The target is a type II toxin-antitoxin system RelE/ParE family toxin from Flavobacterium.

Target sequence: MRKLEFSERSLKEIRNTVDYLKVKWSERISDNFLKELKRNIDLIQINPELFPISEFEGLRKCVVSKQTSVFFIIKNNIVYIVSVFDTRQNPNKIKELKL

Starting nanobody: EVQLLESGGGEVQPGGSLRLSCAASGFSFQLYSMSWYRQAPGKQREWVSTIAFYGKTKYAESVKGRFTISRDNAKNTLYLQMSSLRAEDTAVYYCAKSKVPLGSLSPDDFEYWGQGTLVTVKP

All structures and binding effects here are computed, not measured.

Problem: Round 1 tries Q30K/Y54A. In the binder's CDR1 loop, Gln30 rests against target Phe6 and hydrogen-bonds to its backbone. In CDR2, Tyr54 covers the target's helical residues Ile14, Arg15, Val18 and Leu34. Should this pair go into affinity maturation?

Solution: No; it is predicted to undermine binding severely, so the starting design remains the current lead. No reliable pose emerges. Losing the aromatic ring, the hydrogen-bonding amide or both could be responsible.

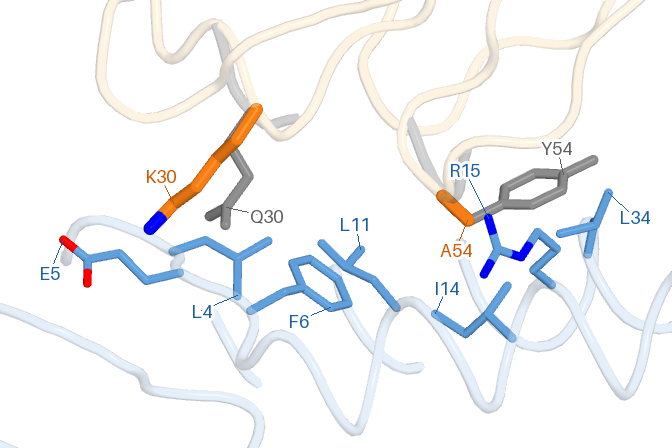
Q30K/Y54A laid onto the earlier pose, with old side chains gray, new ones orange and target residues blue, including Phe6, Ile14, Arg15 and Leu34. In every panel, a dashed line is a polar contact in that particular model; the text follows the consensus of the predictions, so the two can differ.

Problem: Round 2 makes P101Y/S104D in CDR3. The binder's Pro101 only grazes target Lys38, and its Ser104 has no consistent partner. Is the pair harmful or helpful to the complex?

Solution: Helpful, by prediction, and both edits enter the current lead. Tyr101 lies against target Lys38 and hydrogen-bonds to target Asp42. Asp104 meets target Leu34, though close to the like charge of target Asp31. Tyrosine's reach and hydroxyl plausibly help, but neither edit can take sole credit.

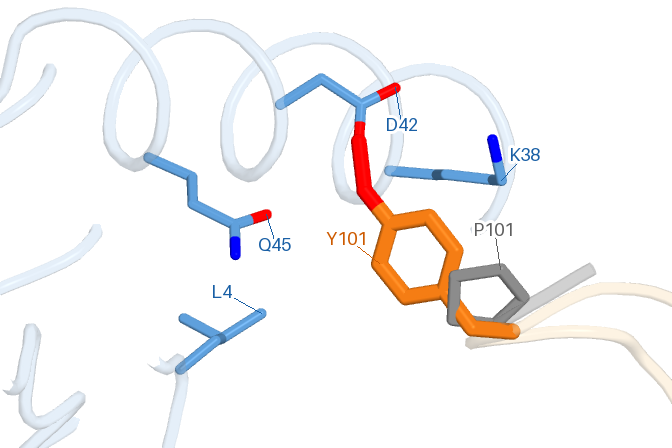
P101Y beside target Leu4, Lys38, Asp42 and Gln45.

Problem: Round 3 tests Y101V, replacing the binder tyrosine that spans target Lys38 and Asp42. How does this variant stack up against the current lead?

Solution: Far behind it in predicted binding, with no trustworthy pose. Valine is short and has no hydroxyl, so it probably cannot bridge those neighboring turns of the target helix. Tyr101 stays.

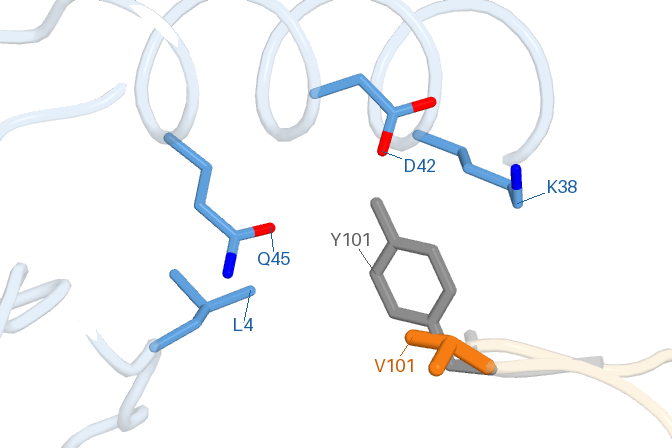
Y101V laid onto the earlier pose, near target Lys38 and Asp42.

Problem: Round 4 brings Q30R, at the binder glutamine that touches target Phe6 and bonds to its backbone. Would you keep this variant or drop it?

Solution: Drop it; predicted binding suffers. Arg30 forms a salt bridge with target Glu8 but gives up Phe6. Some packing appears elsewhere, while binder Leu102 loses target Ile41. The new charge pair seems a poor trade for the backbone hydrogen bond.

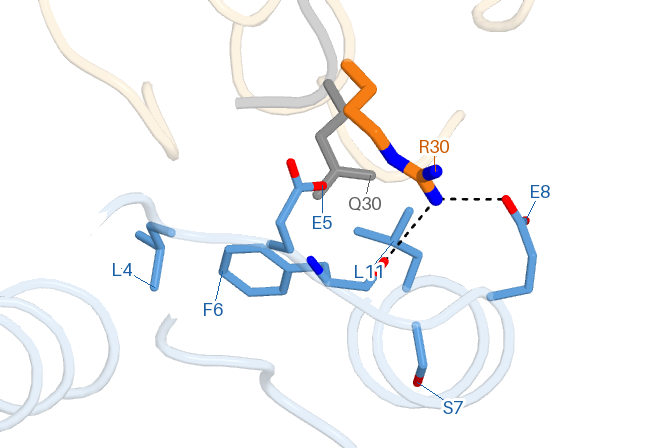
Q30R with nearby target residues, including Phe6 and Glu8.

Problem: Round 5 combines L31F/F53R. Binder Leu31 sits against Leu4 and Phe6 on a target strand, and binder Phe53 leans on target Leu11. Weaker or stronger: the binder with these edits?

Solution: Much weaker, by prediction, so both are discarded. Without a dependable pose, the reason is a guess: phenylalanine may crowd the strand, or arginine may bring charge onto a nonpolar patch.

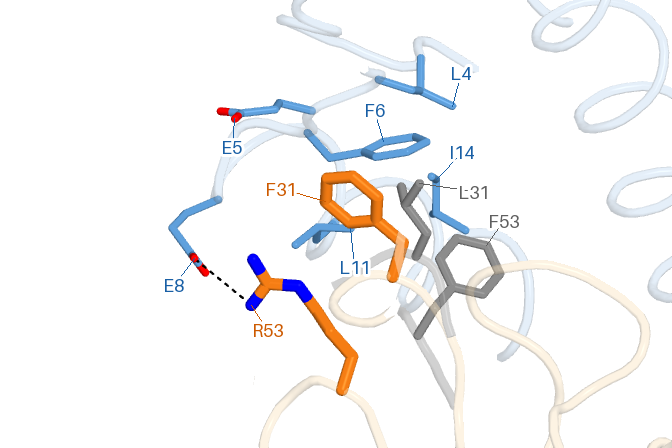
L31F/F53R with target residues including Leu4, Phe6 and Leu11.

Problem: Round 6 makes Y54K, replacing the binder ring that covers target Ile14, Arg15, Val18 and Leu34. Is this a gain, a loss or neutral for binding?

Solution: A predicted loss, so Tyr54 stays. Lys54 keeps the target's Val18 and Leu34, forms salt bridges with its Glu27 and Asp31, and hydrogen-bonds to its Ser30. But the binder moves, and Gln30 loses its bond to the target backbone. A broad ring apparently seats the loop better than a flexible, charged chain.

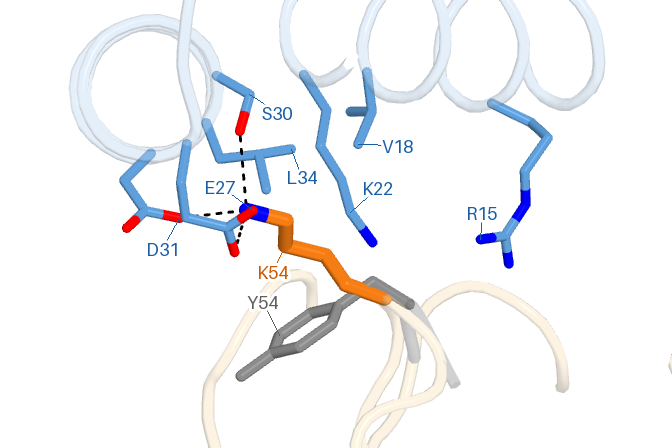
Y54K near target Val18, Glu27, Ser30, Asp31 and Leu34, with the old binder laid onto the new pose.

Problem: Round 7 tries L102W/D104R. Binder Leu102 nestles among target Phe6, Lys38 and Ile41, while binder Asp104 touches target Leu34 near Asp31. Should these edits go into affinity maturation?

Solution: No; computed binding falls sharply, and the variant cannot be placed with confidence. Arginine looks attractive beside an acidic residue, but tryptophan may be too bulky for leucine's niche. Their effects cannot be separated here.

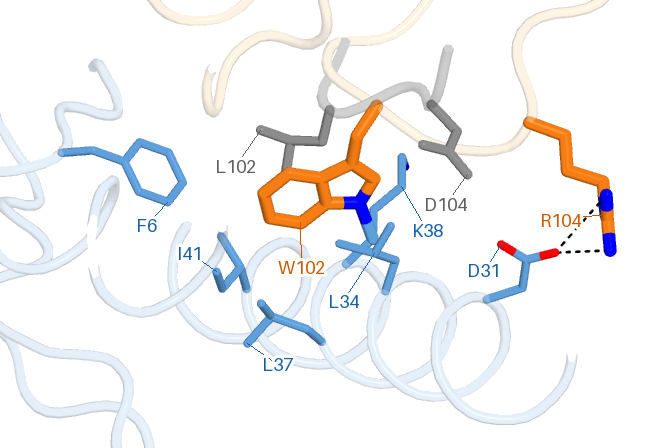
L102W/D104R among target residues including Phe6, Asp31, Lys38 and Ile41.

Problem: Round 8 adds a side chain in CDR2 with G55Q, where binder Gly55 just brushes target Arg15. Is the edit harmful or helpful?

Solution: Harmful, in the prediction, so Gly55 stays. Gln55 still only brushes Arg15, and the small contact changes elsewhere don't explain the result. Perhaps the loop needs glycine's backbone freedom.

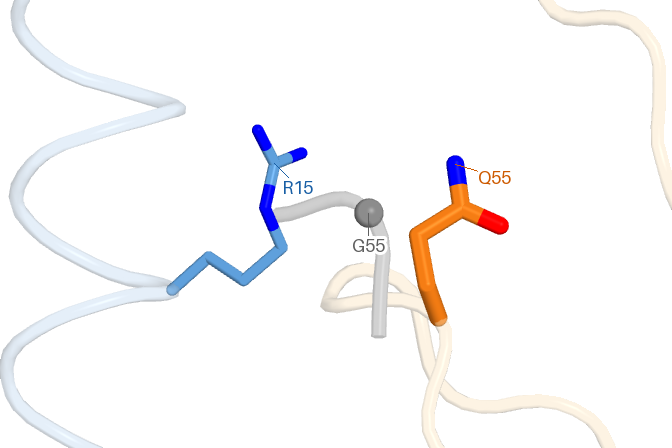
G55Q beside target Arg15.

Problem: Round 9 tests L31Y/F53W, enlarging binder Leu31, which touches target Leu4 and Phe6, and binder Phe53, which touches target Leu11. How does the variant compare with the current lead?

Solution: Far behind in modelled binding, and it is set aside. Tyr31 reaches target Glu5, Phe6 and Leu11 and bonds to the Phe6 backbone, while Trp53 covers target Leu11, Ile14 and Arg15. Yet the pose changes: binder Gln30 loses its backbone bond, and binder Tyr54 leaves target Ile14 and Val18. The larger rings seem to win contacts at their neighbors' expense.

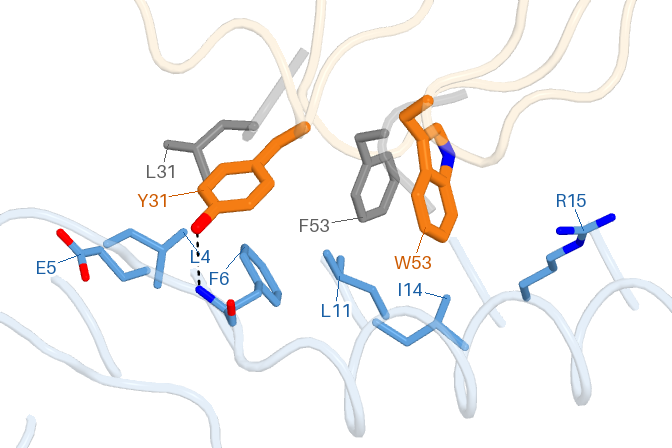
L31Y/F53W with target residues including Phe6, Leu11, Ile14 and Arg15.

Problem: Round 10 pairs Q30I/D104R. Binder Gln30 holds the backbone of target Phe6, and binder Asp104 lies by target Leu34 and Asp31. Would you keep or drop the pair?

Solution: Drop it; predicted binding suffers badly. Ile30 finds no lasting contact, Arg104 rests against target Asp31 without a salt bridge, and binder Leu102 loses target Ile41. Isoleucine's side chain cannot hydrogen-bond, a plausible cost, though the charge reversal may also contribute.

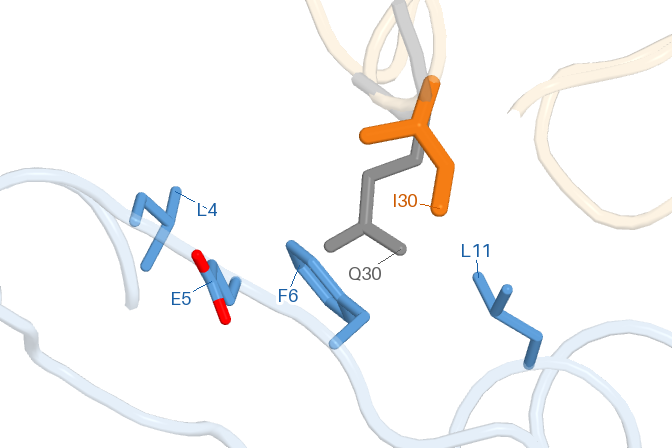
Q30I near target Leu4, Glu5, Phe6 and Leu11.

Problem: Round 11 makes Q30G, removing the binder side chain that engages target Phe6. Does that leave the binder weaker or stronger?

Solution: Weaker, as computed, so Gln30 stays. Gly30 hardly reaches target Leu11. The binder resettles, with its Leu31, Phe53 and Tyr54 each trading one target partner for another. This suggests that glutamine helps keep both CDR1 and CDR2 in register.

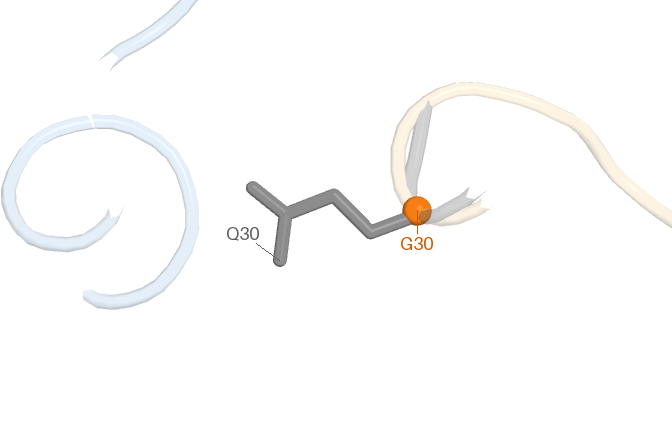
Q30G with the old binder laid onto the new pose and no target residue close enough to draw.

Problem: Round 12 tries L102M, at the binder leucine tucked against target Phe6, Lys38 and Ile41. Would you label it a gain, a loss or neutral?

Solution: A predicted gain, and Met102 joins the current lead. It keeps those partners and adds target Leu37. Methionine is still nonpolar but is longer and unbranched, which likely lets it reach further between strand and helix without displacing the binder.

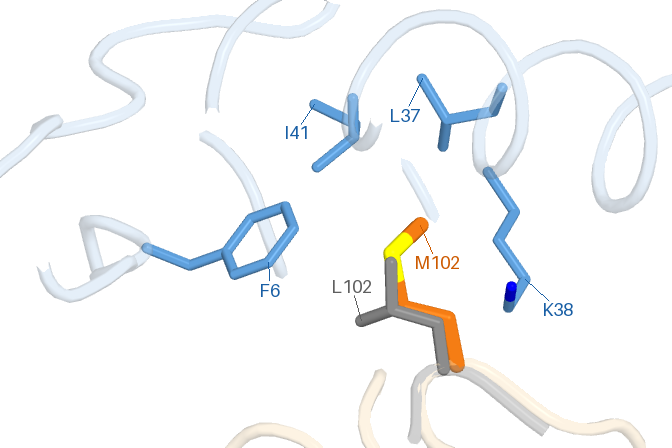
L102M among target Phe6, Leu37, Lys38 and Ile41.

Problem: Round 13 combines Q30H/M102F. Binder Gln30 bonds to the backbone of target Phe6, and binder Met102 touches target Phe6, Leu37, Lys38 and Ile41. Do these edits belong in affinity maturation?

Solution: No; they are expected to weaken binding greatly. His30 has no stable partner, and Phe102 contacts target Ile14, Leu37 and Lys38, leaving Phe6 and Ile41. The binder shifts, and its Lys56 loses a salt bridge to target Asp19. Either rigid ring may fit poorly where a flexible chain sat.

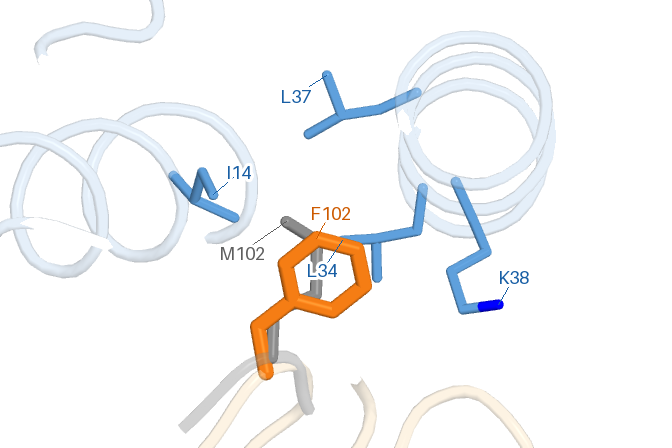
M102F near target Ile14, Leu34, Leu37 and Lys38, with the old binder laid onto the new pose.

Problem: Round 14 tests Q30K/K56Y. Binder Gln30 engages target Phe6, while Lys56 in CDR2 pairs with target Asp19, near the like charge of target Lys22. How does this variant stack up against the current lead?

Solution: Far behind on predicted binding, so neither edit is kept. Lys30 merely skims target Glu5 and Phe6, and Tyr56 makes only glancing contact with target Arg15, Asp19 and Lys22. Giving up both the hydrogen bond and the salt bridge is the likely cost.

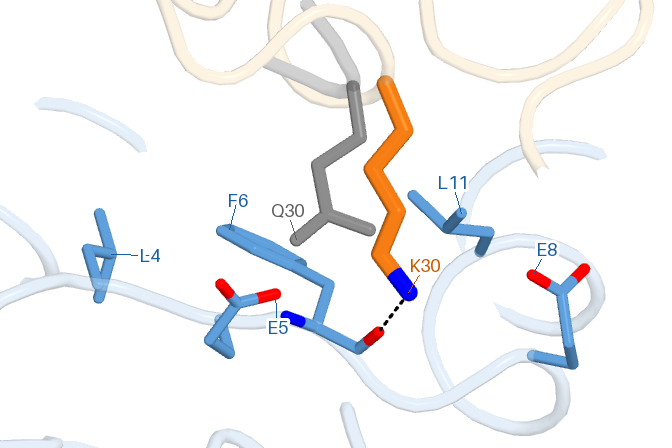
Q30K near target residues including Glu5, Phe6 and Glu8.

Problem: Round 15 makes L31I/M102E. Binder Leu31 lies on target Leu4 and Phe6, and binder Met102 on target Phe6, Leu37, Lys38 and Ile41. Keep the variant or drop it?

Solution: Drop it; computed binding suffers heavily, and no convincing pose is found. Glutamate may bury a charge among nonpolar groups, even with target Lys38 nearby. Isoleucine's different branching could also spoil the fit to the strand.

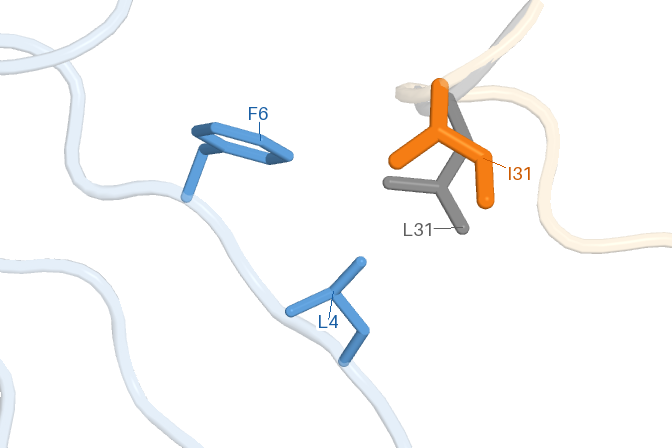
L31I laid onto the earlier pose, beside target Leu4 and Phe6.

Problem: Round 16 tries Y54F/M102L. It removes the hydroxyl from binder Tyr54, which covers target Ile14, Arg15, Val18 and Leu34, and restores leucine where Met102 meets target Phe6, Leu37, Lys38 and Ile41. Weaker or stronger?

Solution: Much weaker in the prediction, so the current lead stands. In an altered pose, Phe54 retains only target Val18 and Leu34, and Leu102 only target Lys38. Undoing round 12 probably accounts for some of the loss, while the hydroxyl's own role remains uncertain.

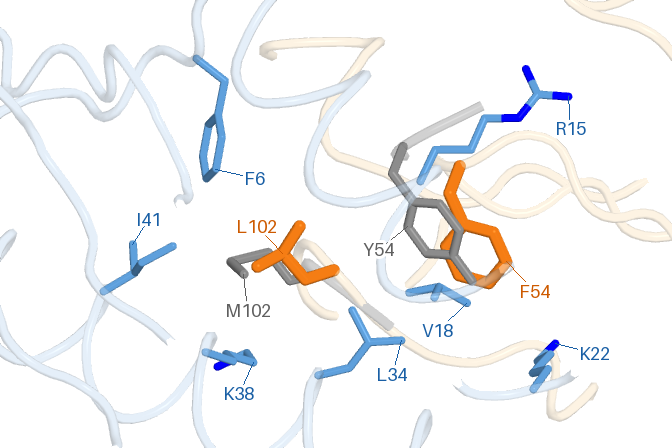
Y54F/M102L with target residues including Phe6, Val18, Leu34 and Lys38.

Problem: Round 17 makes K56R, at the binder lysine that forms a salt bridge with target Asp19 near target Lys22. Gain, loss or neutral for binding?

Solution: A predicted gain, and Arg56 enters the current lead. It keeps the salt bridge and now lies against target Lys22 despite their like charges, while binder Gln30 adds contact with target Glu5. Arginine's broad, flat tip probably offers extra packing while preserving the charge pair.

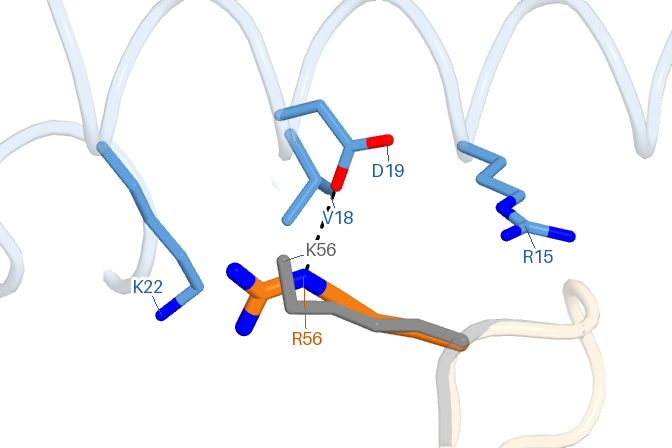
K56R beside target Arg15, Val18, Asp19 and Lys22.

The best design overall carries K56R/P101Y/L102M/S104D. It is predicted to bind far better than the starting nanobody, and its interface is modelled with confidence.

Final sequence: EVQLLESGGGEVQPGGSLRLSCAASGFSFQLYSMSWYRQAPGKQREWVSTIAFYGRTKYAESVKGRFTISRDNAKNTLYLQMSSLRAEDTAVYYCAKSKVYMGDLSPDDFEYWGQGTLVTVKP

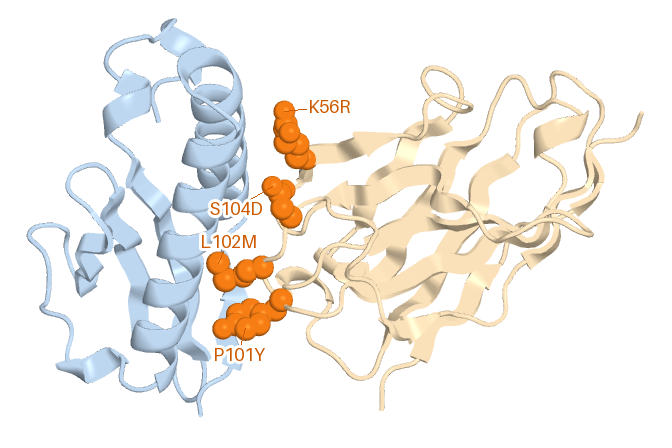
The final complex, with the target pale blue, the binder pale orange and side chains that differ from the start as orange spheres.

What does this target want from a binder? Along its strand, the predictions favor binder Gln30, which hydrogen-bonds to the backbone of target Phe6, and a modestly sized Leu31 against target Leu4 and Phe6. Every variant that replaces Gln30 fares worse.

On the helical surface, they favor aromatic side chains in CDR2: Phe53 against target Leu11 and Ile14, and Tyr54 across target Ile14, Arg15, Val18 and Leu34. Next to these, the binder does best with glycine at 55 and a positive charge at 56, preferably arginine, facing target Asp19.

In CDR3, they favor Tyr101, whose ring and hydroxyl span target Lys38 and Asp42, and a flexible, nonpolar Met102 among target Phe6, Leu37, Lys38 and Ile41. Binder Asp104 touches target Leu34, but its contribution is never isolated.

The predictions argue against valine at binder position 101 and lysine at 54. On the less direct evidence of paired edits, they also discourage bigger rings at 31, 53 and 102, charges at 53 and 102, and arginine at 104. New contacts are favored when they leave the existing backbone hydrogen bond and nonpolar packing in place.